Researcher: How does an antibody grip a helical surface where positive charges, a negative charge and an exposed aromatic ring lie close together? The site belongs to an RNA-binding protein from a Planctomycetota bacterium.

Target sequence: MAGSNEISRRDGLTLAQAVKAAGLAETGGQGKFIIREGQIRVNGVPETKPGAQLKVGDRIAMDGEPEWIVTE

Starting antibody Fv: VH: EVQLVESGGGLVQPGGSLRLSCAASGFTSSKAEMHWVRQAPGKGLEWVAGIFLSSGRTYYADSVKGRFTISADTSKNTAYLQMNSLRAEDTAVYYCAREEPESGGGMAYWGQGTLVTVSS VL: DIQMTQSPSSLSASVGDRVTITCRASQDIDNYLAWYQQKPGKAPKLLISWADSLQSGVPSRFSGSGSGTDFTLTISSLQPEDFATYYCQQNLDFPLTFGQGTKVEIK

Modeller: Each chain is numbered sequentially, without an antibody numbering scheme. The heavy chain meets target Phe33 and Glu37, both chains reach target Lys32 and Arg36, and the light chain covers the target loop from Lys49 to Gly51. All structures and binding effects here come from modelling and scoring interfaces, with nothing measured. Each trial is compared with the parent, the best design so far.

Researcher: What does light Y32F do?

Modeller: It is predicted to weaken binding. Either ring in this CDR-L1 position rests against target Lys32, but light Asn91 loses a hydrogen bond to target Arg36. The tyrosine hydroxyl may help organize its neighbours.

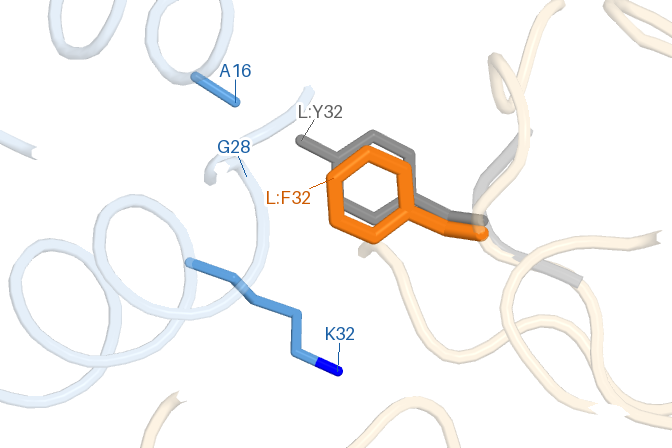
Light Y32F near target Gly28 and Lys32, with the old side chain gray, the new one orange and target residues blue. In every panel, a dashed line is a polar contact in that particular model; the text counts only contacts that most of the models share.

Researcher: And heavy P101G, in CDR-H3?

Modeller: That is superior by the score and becomes the parent. Proline lies against target Phe33, whereas glycine only grazes it. Heavy Glu33 also leaves that ring, while heavy Glu102 reaches target Gln30. A freer backbone may let the loop settle better.

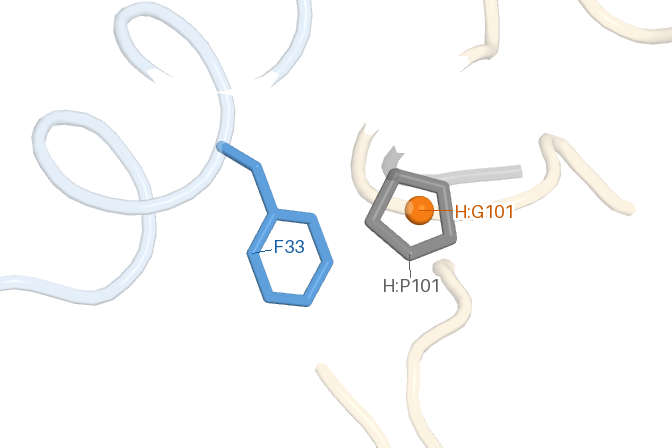
Heavy P101G beside target Phe33.

Researcher: What about heavy E102K + light Y32R + light D93K?

Modeller: The set is far inferior by the score. The original residues touch target Gln30, Lys32 and Lys49, respectively, but the variant has no reliable pose. Repulsion from the target's basic residues is plausible, though uncertain.

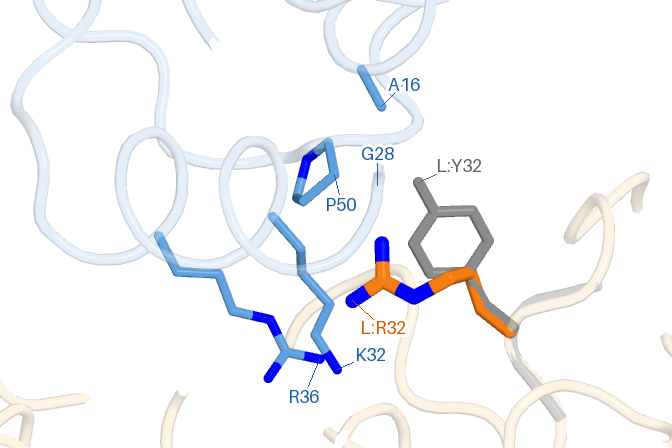
Light Y32R near target Lys32 and Arg36, with the variant laid onto the parent's pose.

Researcher: How does light N91S fare?

Modeller: It is predicted to weaken binding. In CDR-L3, asparagine hydrogen-bonds to target Lys32 and Arg36 through both backbone and side chain. Serine keeps only the backbone bonds, probably because it is too short.

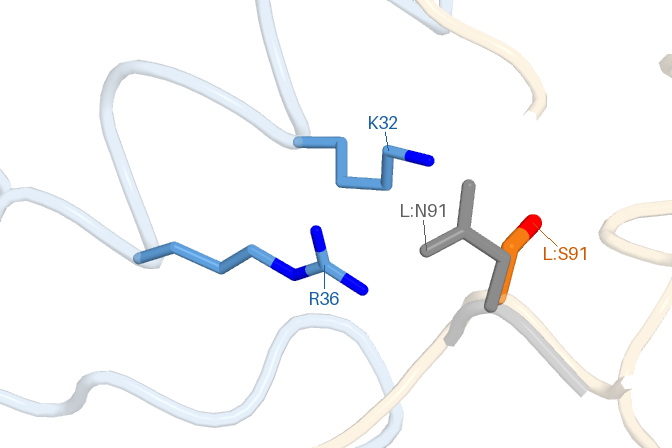
Light N91S with target Lys32 and Arg36.

Researcher: Take heavy S30D + heavy G105D + light N91D.

Modeller: Together they are predicted to strengthen binding, and all three carry forward. Light Asp91 keeps the backbone bonds and turns the side-chain bonds into salt bridges with target Lys32 and Arg36. Neither heavy aspartate holds a steady contact. The bridges are a likely explanation, but this trial cannot separate the mutations.

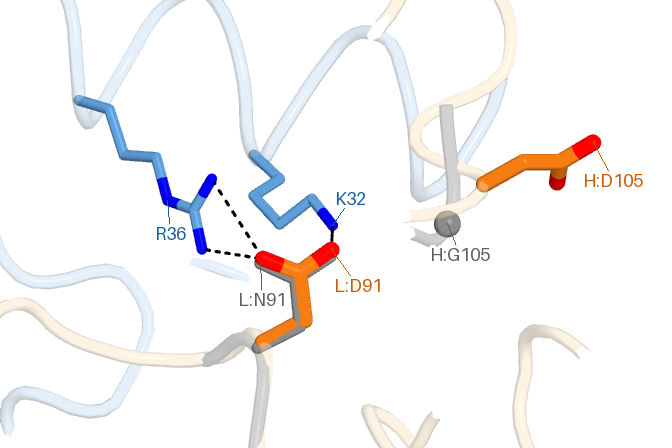
Light N91D and heavy G105D with target Lys32 and Arg36.

Researcher: What happens with heavy S55D?

Modeller: Predicted binding weakens sharply. This CDR-H2 serine sits against target Glu37, so aspartate brings two negative charges together, and they presumably repel.

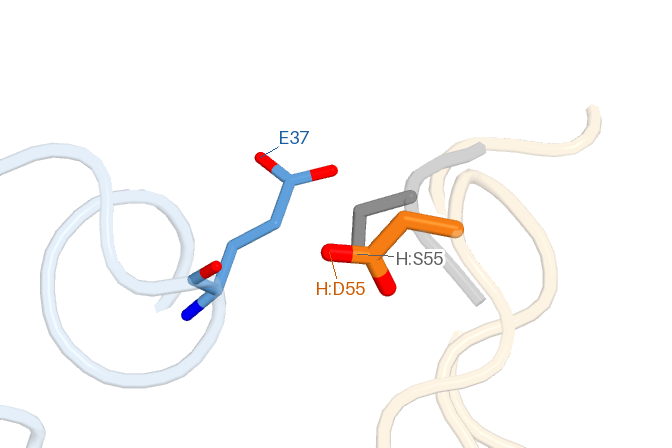
Heavy S55D next to target Glu37.

Researcher: And heavy K31N + light Y32W + light L92A?

Modeller: By the score, it is far inferior. Heavy Asn31 touches target Phe33 more than lysine does, and tryptophan still meets target Lys32. Alanine, however, gives up leucine's packing on target Pro50 and Gly51, and light Asp93 loses its bond to target Gly51. A looser hold on that loop may contribute.

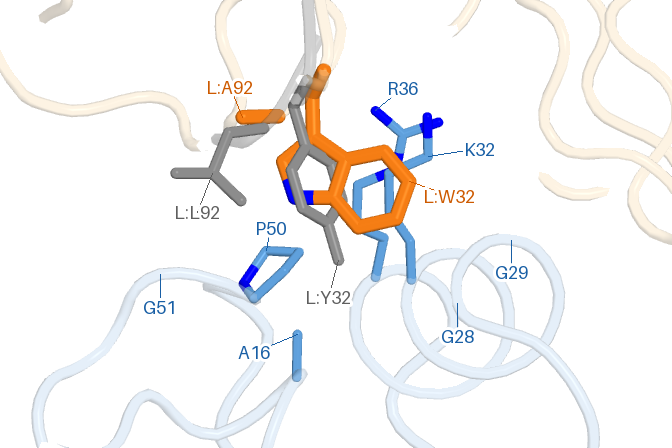
Light Y32W and light L92A near target Lys32, Pro50 and Gly51.

Researcher: What does heavy G101I give?

Modeller: A large predicted weakening of binding. Isoleucine makes fuller contact with target Phe33, but heavy Glu33 loses that ring, and heavy Arg57 and Tyr59 leave target Thr48. Bulk here seems to shift the heavy chain.

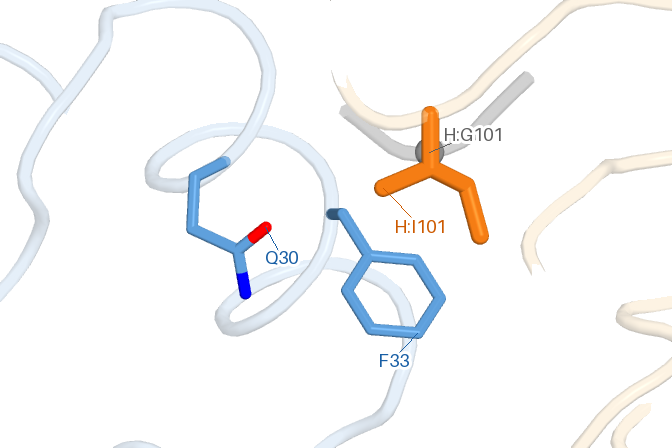
Heavy G101I beside target Gln30 and Phe33.

Researcher: How about light D91P?

Modeller: It is far inferior by the score. The backbone bonds to target Lys32 and Arg36 survive, but both of this position's salt bridges vanish. Heavy Asp105 picks up target Lys32, apparently without compensating. As with serine, backbone bonding alone seems insufficient.

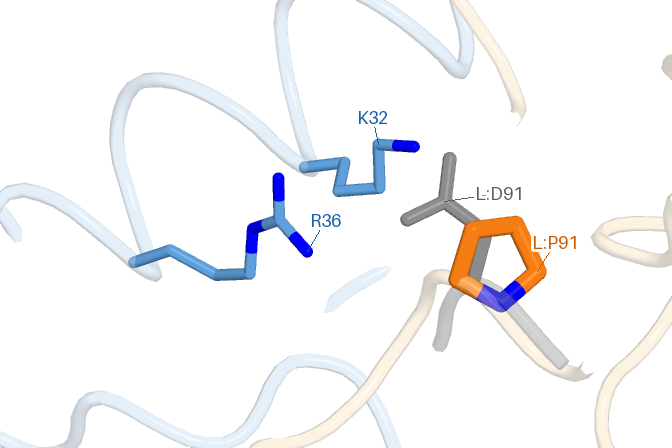
Light D91P with target Lys32 and Arg36.

Researcher: And light D93Y?

Modeller: Binding is predicted to weaken. Aspartate touches target Lys49 and hydrogen-bonds to the backbone of target Gly51. Tyrosine spreads across that loop but forfeits the bond, and light Asp91 loses its backbone bond to target Lys32. Precise polar contacts seem to outweigh coverage here.

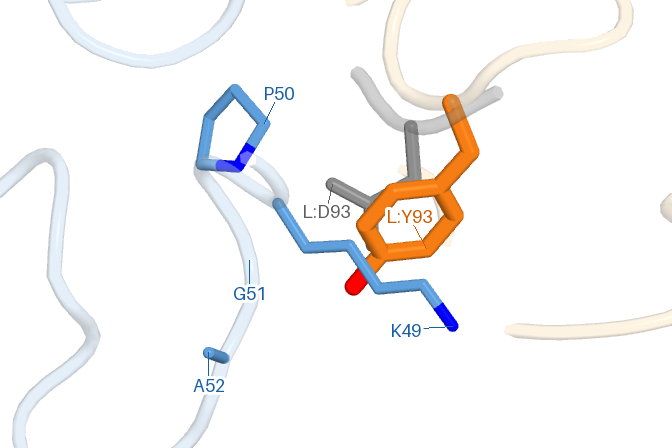
Light D93Y along target Lys49, Pro50 and Gly51.

Researcher: Consider heavy F52Y + heavy S103P + light L96G.

Modeller: This combination is predicted to weaken binding greatly. Proline adds packing on target Lys32 and Phe33, while glycine gives up a faint contact with target Arg36. Heavy Tyr52 lacks phenylalanine's contact with target Glu37, and heavy Ser55 loses that residue too. New hydrogen bonds form elsewhere, and no single mutation can be blamed.

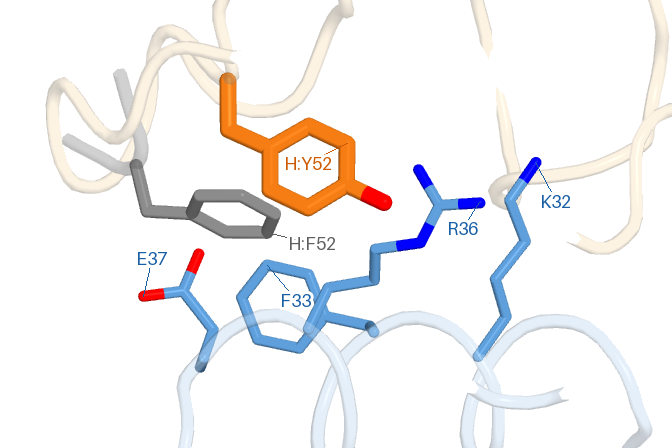
Heavy F52Y near target Phe33, Arg36 and Glu37.

Researcher: What of heavy S54Y + heavy G104S + light L96D?

Modeller: It is inferior by the score. Heavy position 54 loses its hydrogen bond to target Glu37, and position 104 trades a bond to target Lys32 for one to target Gly29. Light Asp96 forms a salt bridge with target Arg36, but heavy Glu99 and light Asp91 lose theirs, so the added acid may merely compete.

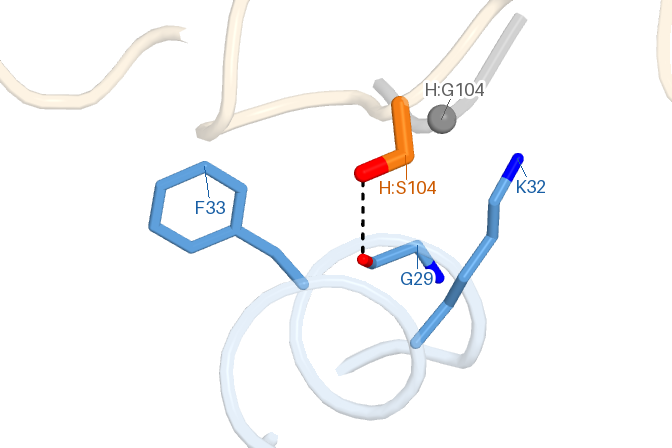
Heavy G104S near target Gly29, Lys32 and Phe33.

Researcher: And heavy S54G alone?

Modeller: Predicted binding is essentially unchanged, and the parent stays. Serine's hydrogen bond to target Glu37 disappears, suggesting that it adds little, perhaps because water serves as well.

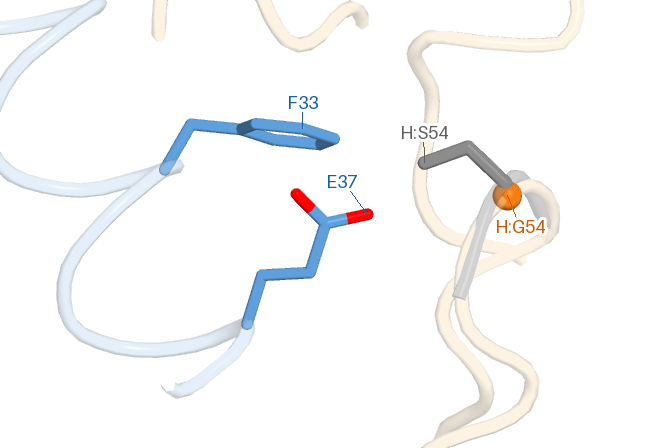
Heavy S54G near target Phe33 and Glu37.

Researcher: What does heavy F52V do?

Modeller: It is predicted to strengthen binding and joins the parent. Valine contacts target Phe33, Arg36 and Glu37, just as phenylalanine does. Heavy Ser55 gains a hydrogen bond to the backbone of target Glu37, while heavy Glu33 packs against target Arg36 and light Leu92 bonds to it through its backbone. The smaller side chain probably lets its neighbours approach.

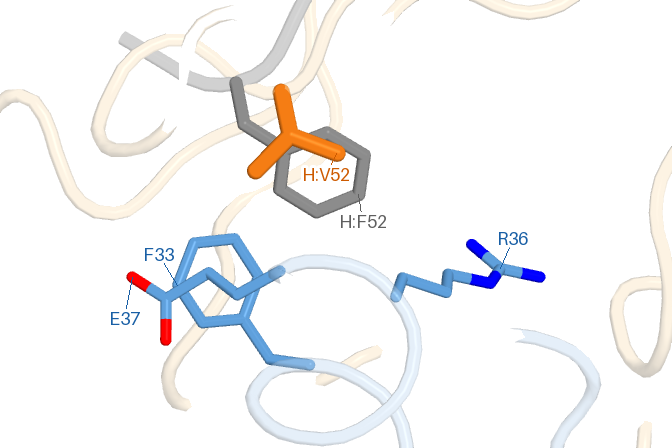
Heavy F52V against target Phe33, Arg36 and Glu37.

Researcher: How does heavy V52F + heavy G101P + light D91N compare?

Modeller: Restoring those starting residues is far inferior by the score. Proline again lies on target Phe33, the contacts gained with valine go, and asparagine bonds only to target Arg36, without salt bridges. The two added heavy aspartates remain, so they appear unable to sustain the gains alone.

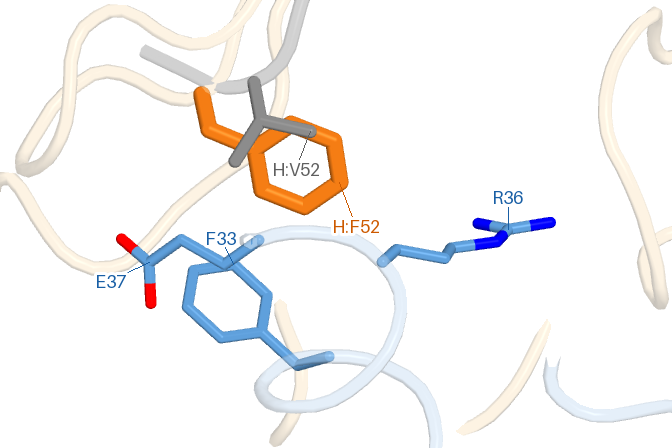
Heavy V52F with target Phe33, Arg36 and Glu37.

Researcher: And heavy G101S + light Y32S + light F94Y?

Modeller: They are predicted to weaken binding substantially. Heavy Ser101 touches target Phe33, light Ser32 scarcely reaches target Lys32, and light Tyr94 keeps target Arg36 but loses the backbone bond to target Lys49. Heavy Glu99 and Gly104 also release target Lys32. Heavy Asp105 bridges to it, but the disrupted enclosure may explain the result.

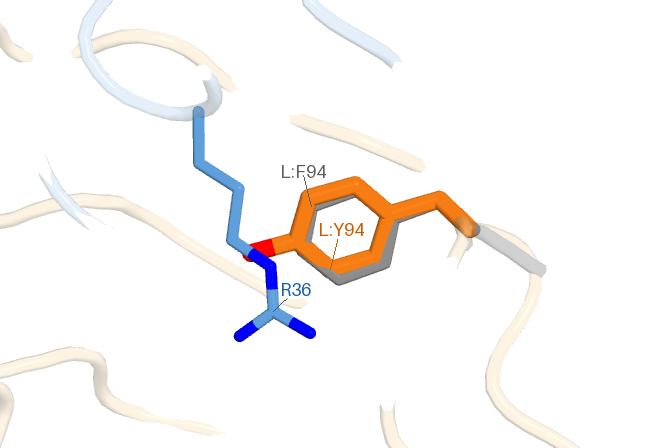
Light F94Y beside target Arg36.

Researcher: Which design is best overall?

Modeller: The one carrying heavy S30D + heavy F52V + heavy P101G + heavy G105D + light N91D. It is far superior to the start by the score, and its interface is predicted with confidence.

Final sequence: VH: EVQLVESGGGLVQPGGSLRLSCAASGFTSDKAEMHWVRQAPGKGLEWVAGIVLSSGRTYYADSVKGRFTISADTSKNTAYLQMNSLRAEDTAVYYCAREEGESGDGMAYWGQGTLVTVSS VL: DIQMTQSPSSLSASVGDRVTITCRASQDIDNYLAWYQQKPGKAPKLLISWADSLQSGVPSRFSGSGSGTDFTLTISSLQPEDFATYYCQQDLDFPLTFGQGTKVEIK

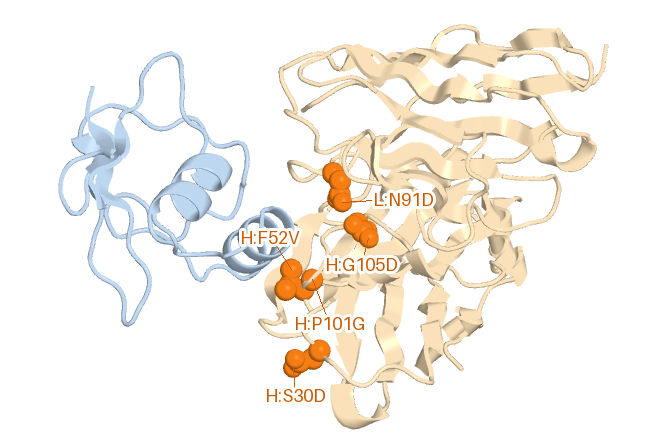
The final complex, with the target pale blue, the binder pale orange and side chains differing from the start as orange spheres.

Researcher: So what does this target want?

Modeller: The predictions favor well-placed acids around target Lys32 and Arg36: light Asp91 and heavy Glu99 bridge both, and heavy Glu33 adds a bridge to the arginine. Light Tyr32 and Trp50 flank the lysine, with tyrosine preferred to phenylalanine at position 32.

Near target Phe33, they favor a compact hydrophobic valine at heavy 52 and glycine at heavy 101. Beside target Glu37, heavy 55 does better as a neutral serine, while heavy 54 tolerates glycine. Light Leu92, Asp93 and Phe94 hold the target's Lys49 to Gly51 loop through packing and hydrogen bonds.

They disfavor an acid against target Glu37, bulk at heavy 101, trading hydrogen bonds for mere coverage and, less certainly, clusters of added positive charge.